User: The target is the putative Se/S carrier protein-like domain-containing protein from Oscillospiraceae.

Target sequence: MLEKRKWLLLTFYTTAGVMALERTCTQAGLPGRIVPVPRSITADCGMAWRCEPSLRQQVVPLADPNEVMGIYELEI

Starting antibody Fv, with heavy (HC) and light (LC) chains each numbered sequentially: VH: QVQLVQSGAEVKKPGSSVKVSCKASGYTISSRAMHWVRQAPGQGLEWIGYIDPSSGKTEYNQNFKDKATITADESTNTAYMELSSLRSEDTAFYFCARGGTPLAYWGQGTTVTVSS VL: DIQLTQSPSSLSASVGDRVTMSCKSSQSFSGGIDLEYSLAWYQQKPGKAPKLLIYWASYLQSGVPSRFSGSGSGTDFTLTISSLQPEDIATYYCHQGPLSPTFGGGTKLEIK

Structure prediction before any mutation:
């Protein structure tokens, strides 16, 4: 069983939304990954941008609030 | 551009029901939750519930579980809220709002008046 | 359930005044989301739908005048109008969501 770590997740309504944030973060040198939304958050399929919580102040302002479903700090 | 247009005002007798519609344009309703909010005359905003049209999942404020039924029709891009067993205290403005971490898009509101 | 308590319930101020109002939550999380990332402020004028002013506690919605600002974290949040204008007469609501959405009771703002 892998050790859980605390992550910042921004969940998105569409794949296009998360890919737009990935591009912006990549251009800004802000590391992260696109991951499936954990089932503890929603039963529906969805995608999230997962990154270190320490990047919170840099990543959140880059996200489009019309595309963001939620913002979480979770151990996963 | 996103727009939510609600059905017109309703005057109903106690014991009857009403179904308010919320037609979306500028996006597909299955891509977002749709919320319903009540405002009694002179009162604050009260969340009724939402539907996730992609799954049909609904959640309701406990106070509305036996009062409101929220549905959606993807073919007409329209969400609905039905209020049953109407009483005079159901007289209010009813709004739909598109879900998100802010509720940025609201319908214009529908007045429902319940009187004998 | 998260409760949002707004204060004061009403306030009166003069054009040009700095106005502040408060939204306090019973807890700092809603469904795994830090409340500051679900906390929004709305302006409502009589007979109209609420209008989004501030999202994620401190982010200004597009098209909203820069005299509006939001601040706070944890359980304590503030909406500020830096220089009150006549068109700012309204009731202001805080709101948290998307899970188990809750509105505050509102602050009615009048100009004396």
């Amino acid at each position: 069983m892998l050790e859980k770590r605390k992550w910042l997740l921004l969940t998105f309504y569409t794949t296009a939304g998360v890919m737009a944030l990935e591009r912006t973060c990549t251009q800004a040198g802000l590391p992260g990954r696109i991951v499936p939304v954990p089932r503890s958050i929603t039963a529906d399929c969805g995608m999230a941008w997962r990154c270190e919580p320490s990047l919170r102040q840099q990543v959140v302002p880059l996200a489009d609030p019309n595309e963001v479903m939620g913002i979480y700090e979770l151990e996963i | 551009q996103v727009q939510l247009v609600q059905s017109g005002a309703e005057v109903k007798k106690p014991g009857s029901s009403v179904k308010v519609s919320c037609k979306a344009s500028g996006y597909t309703i299955s891509s977002r939750a749709m919320h319903w909010v009540r405002q009694a005359p002179g009162q604050g905003l009260e969340w009724i519930g939402y539907i996730d049209p992609s799954s049909g999942k609904t959640e309701y404020n406990q106070n509305f579980k036996d009062k409101a039924t929220i549905t959606a029709d993807e073919s007409t891009n329209t969400a609905y809220m039905e209020l049953s067993s109407l009483r005079s205290e159901d007289t209010a403005f009813y709004f739909c709002a598109r879900g998100g971490t802010p509720l940025a898009y609201w319908g214009q509101g529908t007045t429902v008046t319940v009187s004998s | 359930d998260i409760q949002l308590t707004q204060s004061p319930s009403s306030l009166s101020a003069s054009v040009g005044d700095r106005v502040t109002m408060s939204c306090k939550s019973s807890q700092s999380f809603s469904g795994g989301i830090d409340l500051e990332y679900s906390l929004a402020w709305y302006q409502q004028k009589p007979g109209k739908a609420p209008k989004l002013l501030i999202y994620w506690a401190s982010y200004l919605q597009s098209g909203v005048p820069s005299r509006f600002s939001g601040s706070g974290s944890g359980t304590d949040f503030t909406l500020t109008i830096s220089s009150l204008q006549p068109e700012d007469i309204a009731t202001y609501y805080c709101h948290q969501g998307p899970l188990s959405p809750t509105f505050g009771g509102g602050t009615k703002l009048e100009i004396k």

Model: All structures and binding effects here are computed predictions, not measurements.

User: What happens to affinity when HC G99P is introduced?

Model: Predicted affinity falls. In CDR-H3, the G99 backbone hydrogen-bonds to target Y13. Proline has no backbone NH and restricts the loop's shape, which may be the trouble, but the variant cannot be placed reliably on the target. The starting design remains the reference.

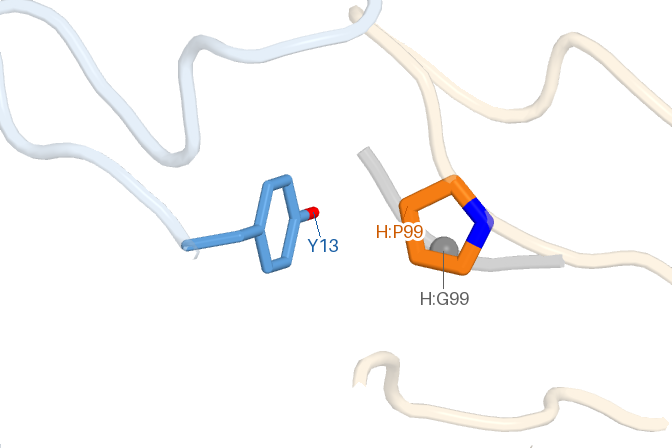
HC G99P, overlaid on the earlier pose near target Y13, with the old side chain gray, the new one orange and target residues blue. These views use one predicted model apiece and draw its polar contacts as dashes; the description keeps to bonds found in a majority of the models.

User: How would you describe the impact of LC D34W?

Model: Negligible, in the prediction. D34, in CDR-L1, forms a salt bridge with target R56 but sits near the like charge of target E73. Tryptophan gives up the bridge and instead hydrogen-bonds to E73 and rests against it. Gains and losses seem to cancel, so the reference stays.

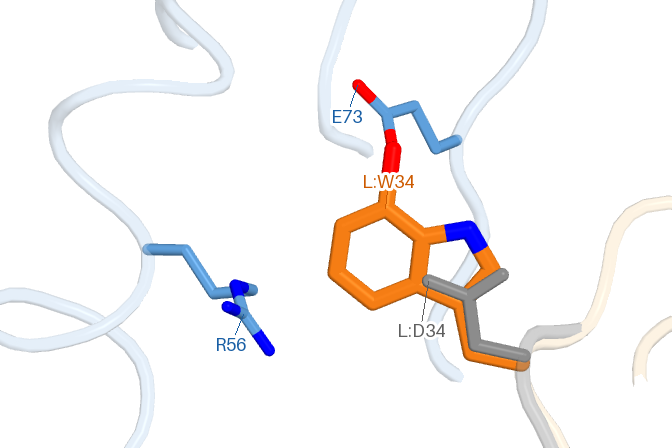
LC D34W with target R56 and E73.

User: With LC D34I, is binding tightened or loosened?

Model: Tightened, by the look of the model. Isoleucine also gives up the bridge and removes the repulsion, but it lies along target I71, Y72 and E73. Two backbone-to-backbone hydrogen bonds appear, from LC I34 to target I71 and from LC G32 to target E73. A compact hydrophobic side chain probably helps the loop settle against this strand. This becomes the reference.

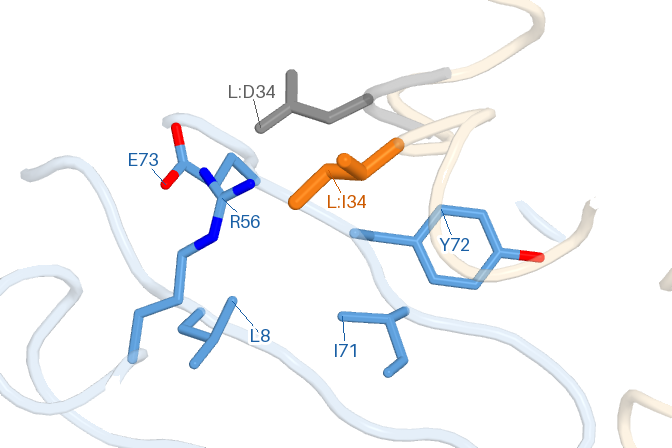
LC D34I with target L8, R56, I71, Y72 and E73.

User: Give me a call on HC Y50L: keep, cut, or indifferent?

Model: Indifferent; predicted binding is flat. Y50, in CDR-H2, leans on target Y13, whereas leucine makes no lasting contact. A new salt bridge between HC K57 and target D44 may compensate. The reference keeps tyrosine.

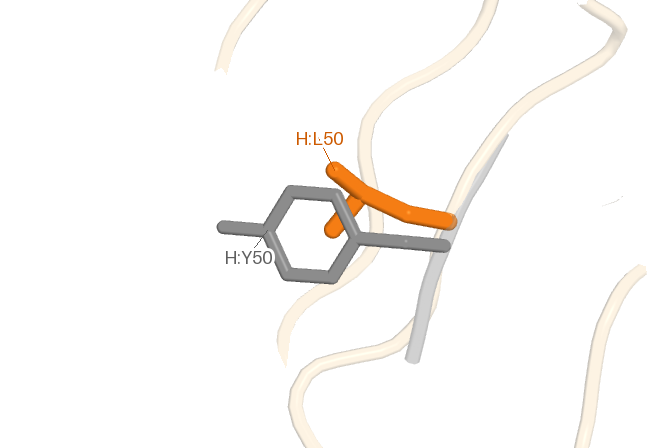
HC Y50L, with the old binder overlaid on the new pose and no target residue close enough to draw.

User: Does HC E59N improve complementarity at the interface?

Model: No, modelled binding is unchanged. E59, in CDR-H2, touches target D44, acid against acid. Asparagine removes that repulsion along with the contact. Elsewhere, HC R32 and A33 lose packing on target E67 and Y13 respectively, and HC T101 loses a backbone bond to target P65, perhaps offsetting the relief. The replacement is not kept.

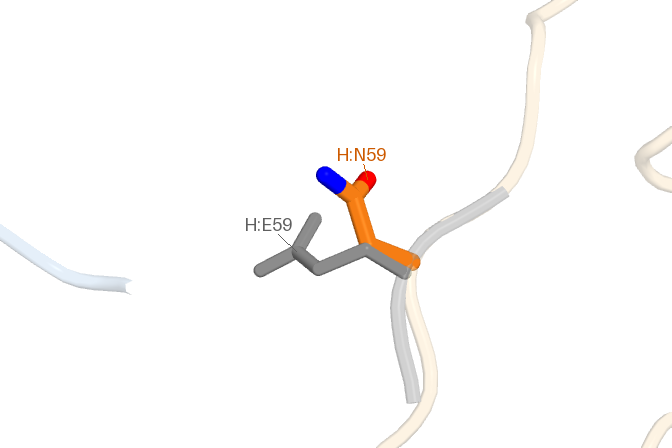
HC E59N, with the old binder overlaid on the new pose and no target residue in range.

User: What does LC L35K do to binding?

Model: It is predicted to strengthen binding. Neither leucine nor lysine at this CDR-L1 position holds a contact with the target, so the contacts do not explain the gain. The new reference carries LC D34I/L35K.

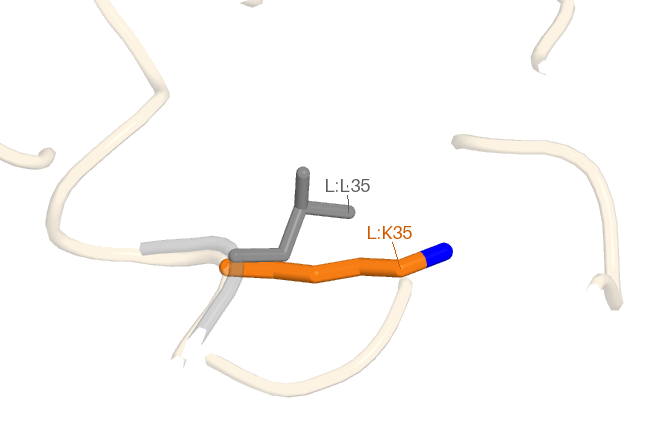
LC L35K, with no target residue near enough to show.

User: What happens to affinity with LC I34L?

Model: Computed affinity holds steady. Leucine preserves the backbone bond to target I71 and the packing along I71, Y72 and E73, dropping only the contact isoleucine makes with target R56 in this reference. Either aliphatic shape seems to fit, and isoleucine stays.

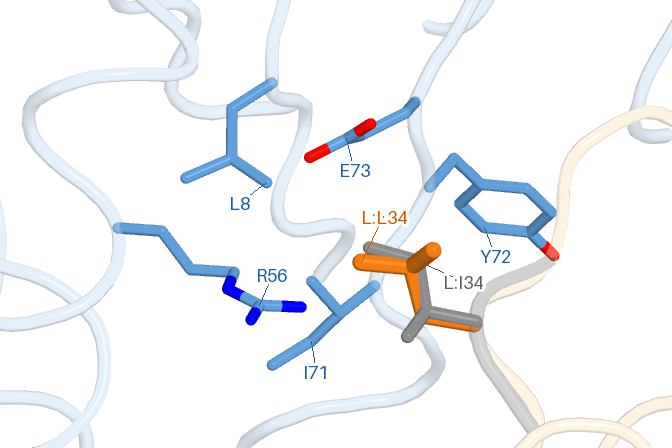
LC I34L with target L8, R56, I71, Y72 and E73.

User: What is the impact of HC G100K?

Model: Most likely negative, going by the prediction. G100, in CDR-H3, grazes target Y13, P65, N66 and V68, while lysine only brushes Y13. Its neighbor HC T101 loses hydrogen bonds to the backbone of target P65 and V68, suggesting that a long side chain disturbs the loop's close approach. Glycine stays.

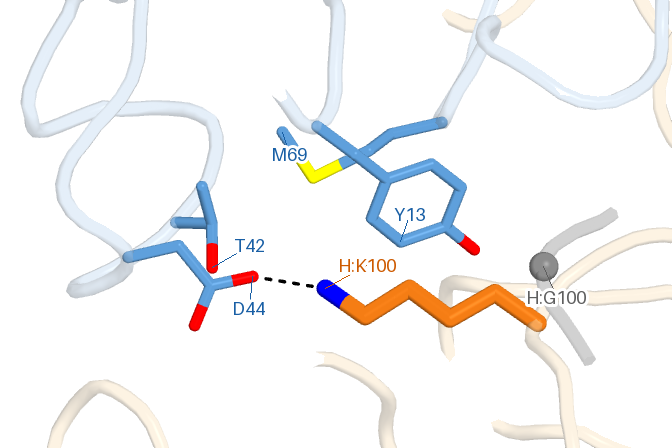
HC G100K with target Y13, T42, D44 and M69, the old binder overlaid on the new pose.

User: Does HC S55R tighten or loosen binding?

Model: It tightens predicted binding by a large margin. Serine in CDR-H2 has no stable contact. Arginine reaches the target backbone at F12 and Y13, hydrogen-bonds to both, and lies against Y13 and M69. Its length and hydrogen-bond donors plausibly suit these backbone carbonyls. HC T101 also trades packing on target V68 for a hydrogen bond to its backbone. The replacement joins the reference.

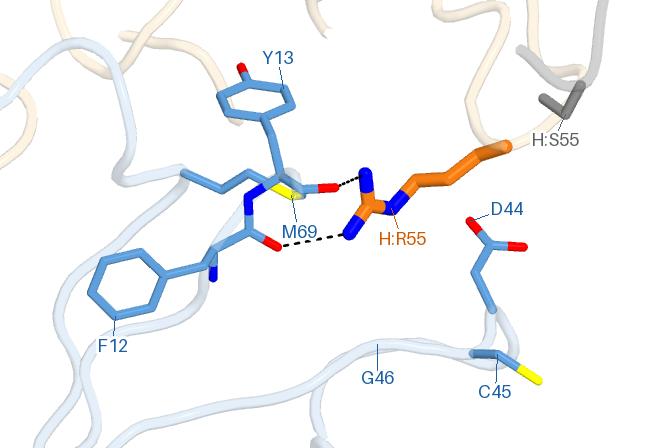
HC S55R with target F12, Y13, D44, C45, G46 and M69, the old binder overlaid on the new pose.

User: Keep, cut, or indifferent on HC R55E?

Model: Cut; modelled binding worsens. Glutamate is shorter and cannot donate those hydrogen bonds. It loses arginine's hold on target F12, Y13 and M69 and merely skims C45, while HC T101 swaps its added bond to target V68 back for packing.

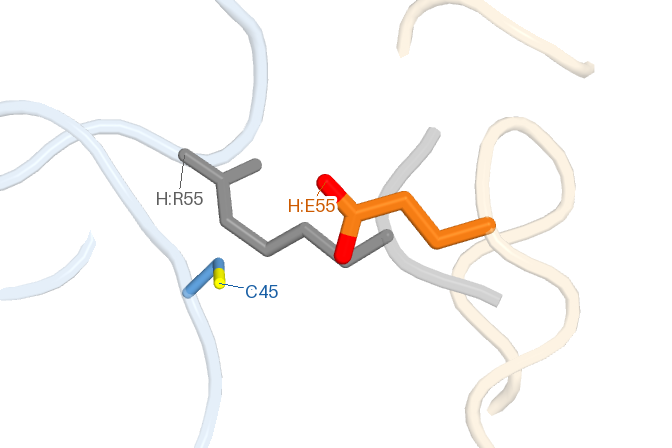
HC R55E with target C45, the old binder overlaid on the new pose.

User: Does LC S38D improve complementarity?

Model: No, binding is predicted to worsen. Neither residue at this CDR-L1 position engages the target consistently. HC R32 stops packing against target E67, but the contacts leave the cause unclear. Serine stays.

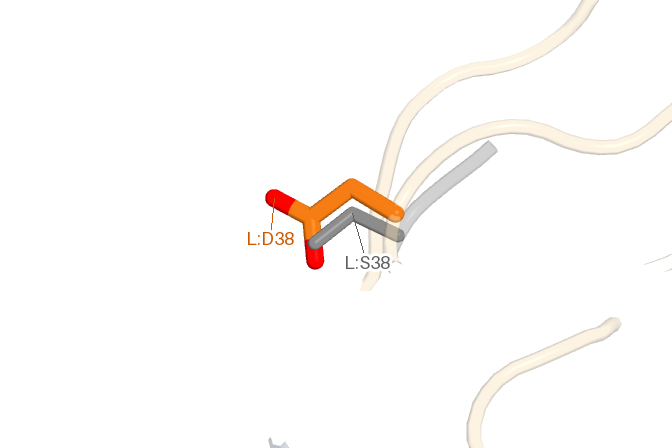
LC S38D, with no target residue within drawing range.

User: What does LC E36I do to binding?

Model: It greatly weakens predicted binding. E36, in CDR-L1, forms a salt bridge with target R56, and isoleucine trades this for packing on target Y72. New hydrogen bonds link LC G31, LC G32 and HC R98 to target S40, E75 and N66 respectively, but HC R55 and R32 lose contacts. The charge pair probably helps hold the whole Fv in position, and the reference retains it.

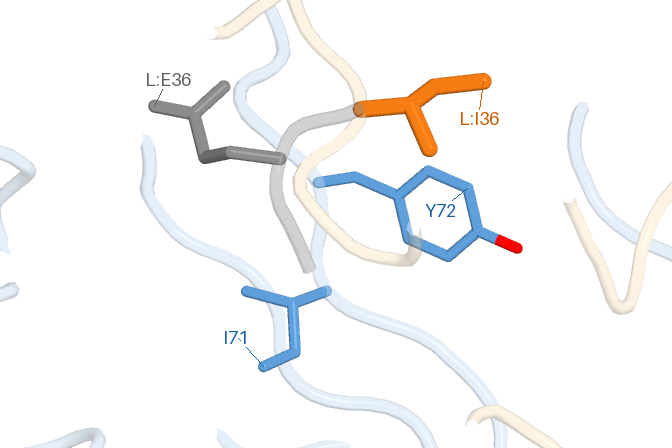
LC E36I with target I71 and Y72, the old binder overlaid on the new pose.

User: What happens to affinity when HC T101I is introduced?

Model: Predicted affinity falls sharply. T101, in CDR-H3, bonds to the backbone of target P65 and V68 through both its own backbone and its hydroxyl. Isoleucine lacks the hydroxyl and hardly reaches V68, and HC R55 and R32 lose contacts too. The site appears to need a small polar side chain, so threonine stays.

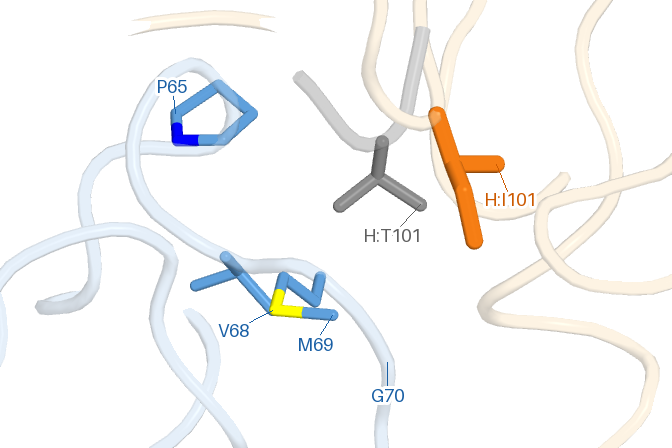
HC T101I with target P65, V68, M69 and G70.

User: How would you describe the impact of LC G31E?

Model: Strongly negative, in the model. G31, in CDR-L1, lightly touches target Y72 and L74, whereas glutamate just brushes target S40. The loop shifts, with LC G32 bonding to target E75 and LC I34 meeting target K6, and HC R55 loses both bonds to the target backbone. Glycine's small size or flexibility may matter here, and it stays.

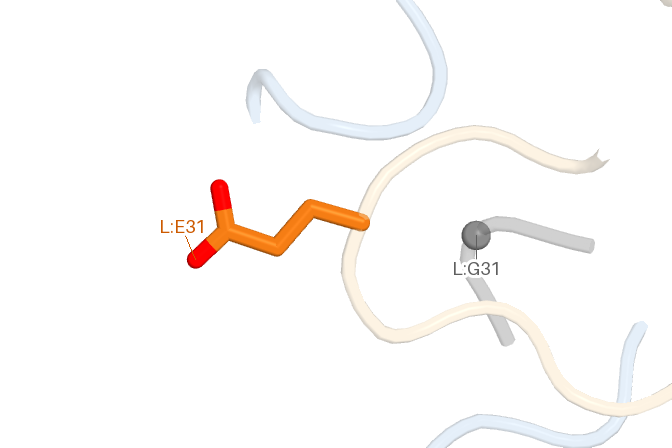
LC G31E, with the old binder overlaid on the new pose and no target residue nearby to draw.

User: With LC Y55E, is binding tightened or loosened?

Model: Greatly loosened, as predicted. This framework tyrosine rests against target P65, and aromatic rings pair well with proline. Glutamate puts a charge there instead, a likely poor match, though no dependable pose emerges to show its contacts. The reference is unchanged.

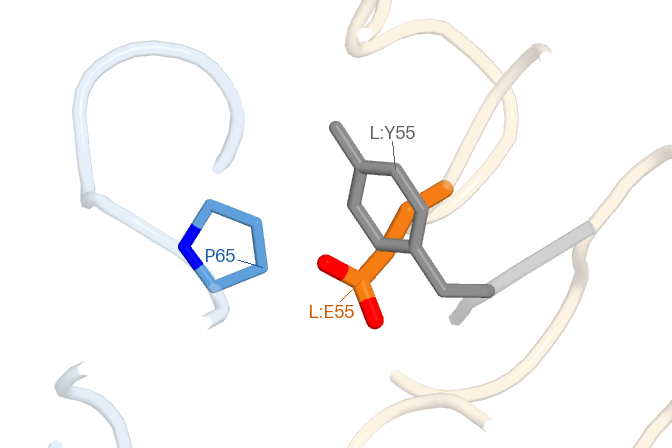
LC Y55E with target P65.

User: Give me a call on LC Y37Q: keep, cut, or indifferent?

Model: Cut; predicted binding is much worse. Y37, in CDR-L1, hydrogen-bonds to target R56 and nestles against R56, V60 and I71. Glutamine retains only I71, and LC I34 loses its packing on that residue. A new contact between LC P98 and target G70 does not seem to make up for the missing ring.

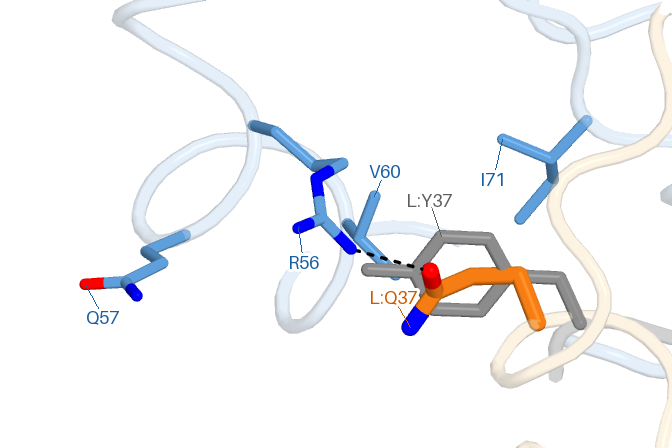
LC Y37Q with target R56, Q57, V60 and I71.

User: Which design is best overall, and what does this target want?

Model: The best combines HC S55R with LC D34I/L35K, and is predicted to bind far better than the start, with a confidently modelled interface.

Its sequence: VH: QVQLVQSGAEVKKPGSSVKVSCKASGYTISSRAMHWVRQAPGQGLEWIGYIDPSRGKTEYNQNFKDKATITADESTNTAYMELSSLRSEDTAFYFCARGGTPLAYWGQGTTVTVSS VL: DIQLTQSPSSLSASVGDRVTMSCKSSQSFSGGIIKEYSLAWYQQKPGKAPKLLIYWASYLQSGVPSRFSGSGSGTDFTLTISSLQPEDIATYYCHQGPLSPTFGGGTKLEIK

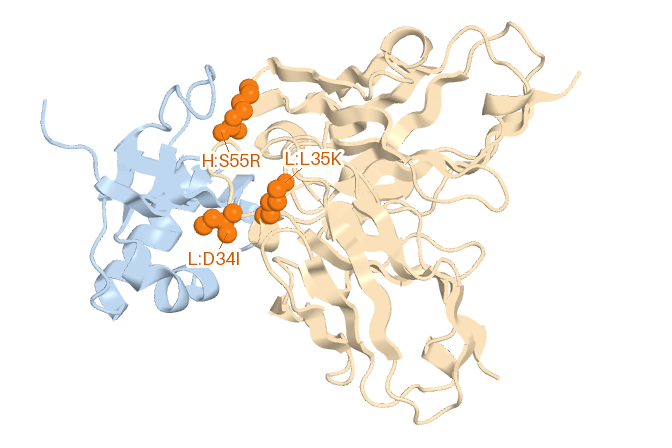
The final complex, with the target pale blue, the binder pale orange and side chains that differ from the start as orange spheres.

The predictions favor hydrogen bonds to the target's backbone: arginine at HC 55 for F12 and Y13, threonine at HC 101 for P65 and V68, and isoleucine or leucine at LC 34 along the I71 to E73 strand. They favor an acid at LC 36 and tyrosine at LC 37 around target R56, tyrosine at LC 55 against target P65 and, for unexplained reasons, lysine at LC 35. HC R32 pairs with target E67, and LC W56 covers the hydrophobic patch around target V60, V68 and I71, though neither position is varied here.

The predictions disfavor replacing the glycines at HC 99, HC 100 and LC 31 with rigid or long residues, adding acids at HC 55, LC 38 or LC 55, and trading the polar contacts of LC E36 or HC T101 for hydrophobic bulk.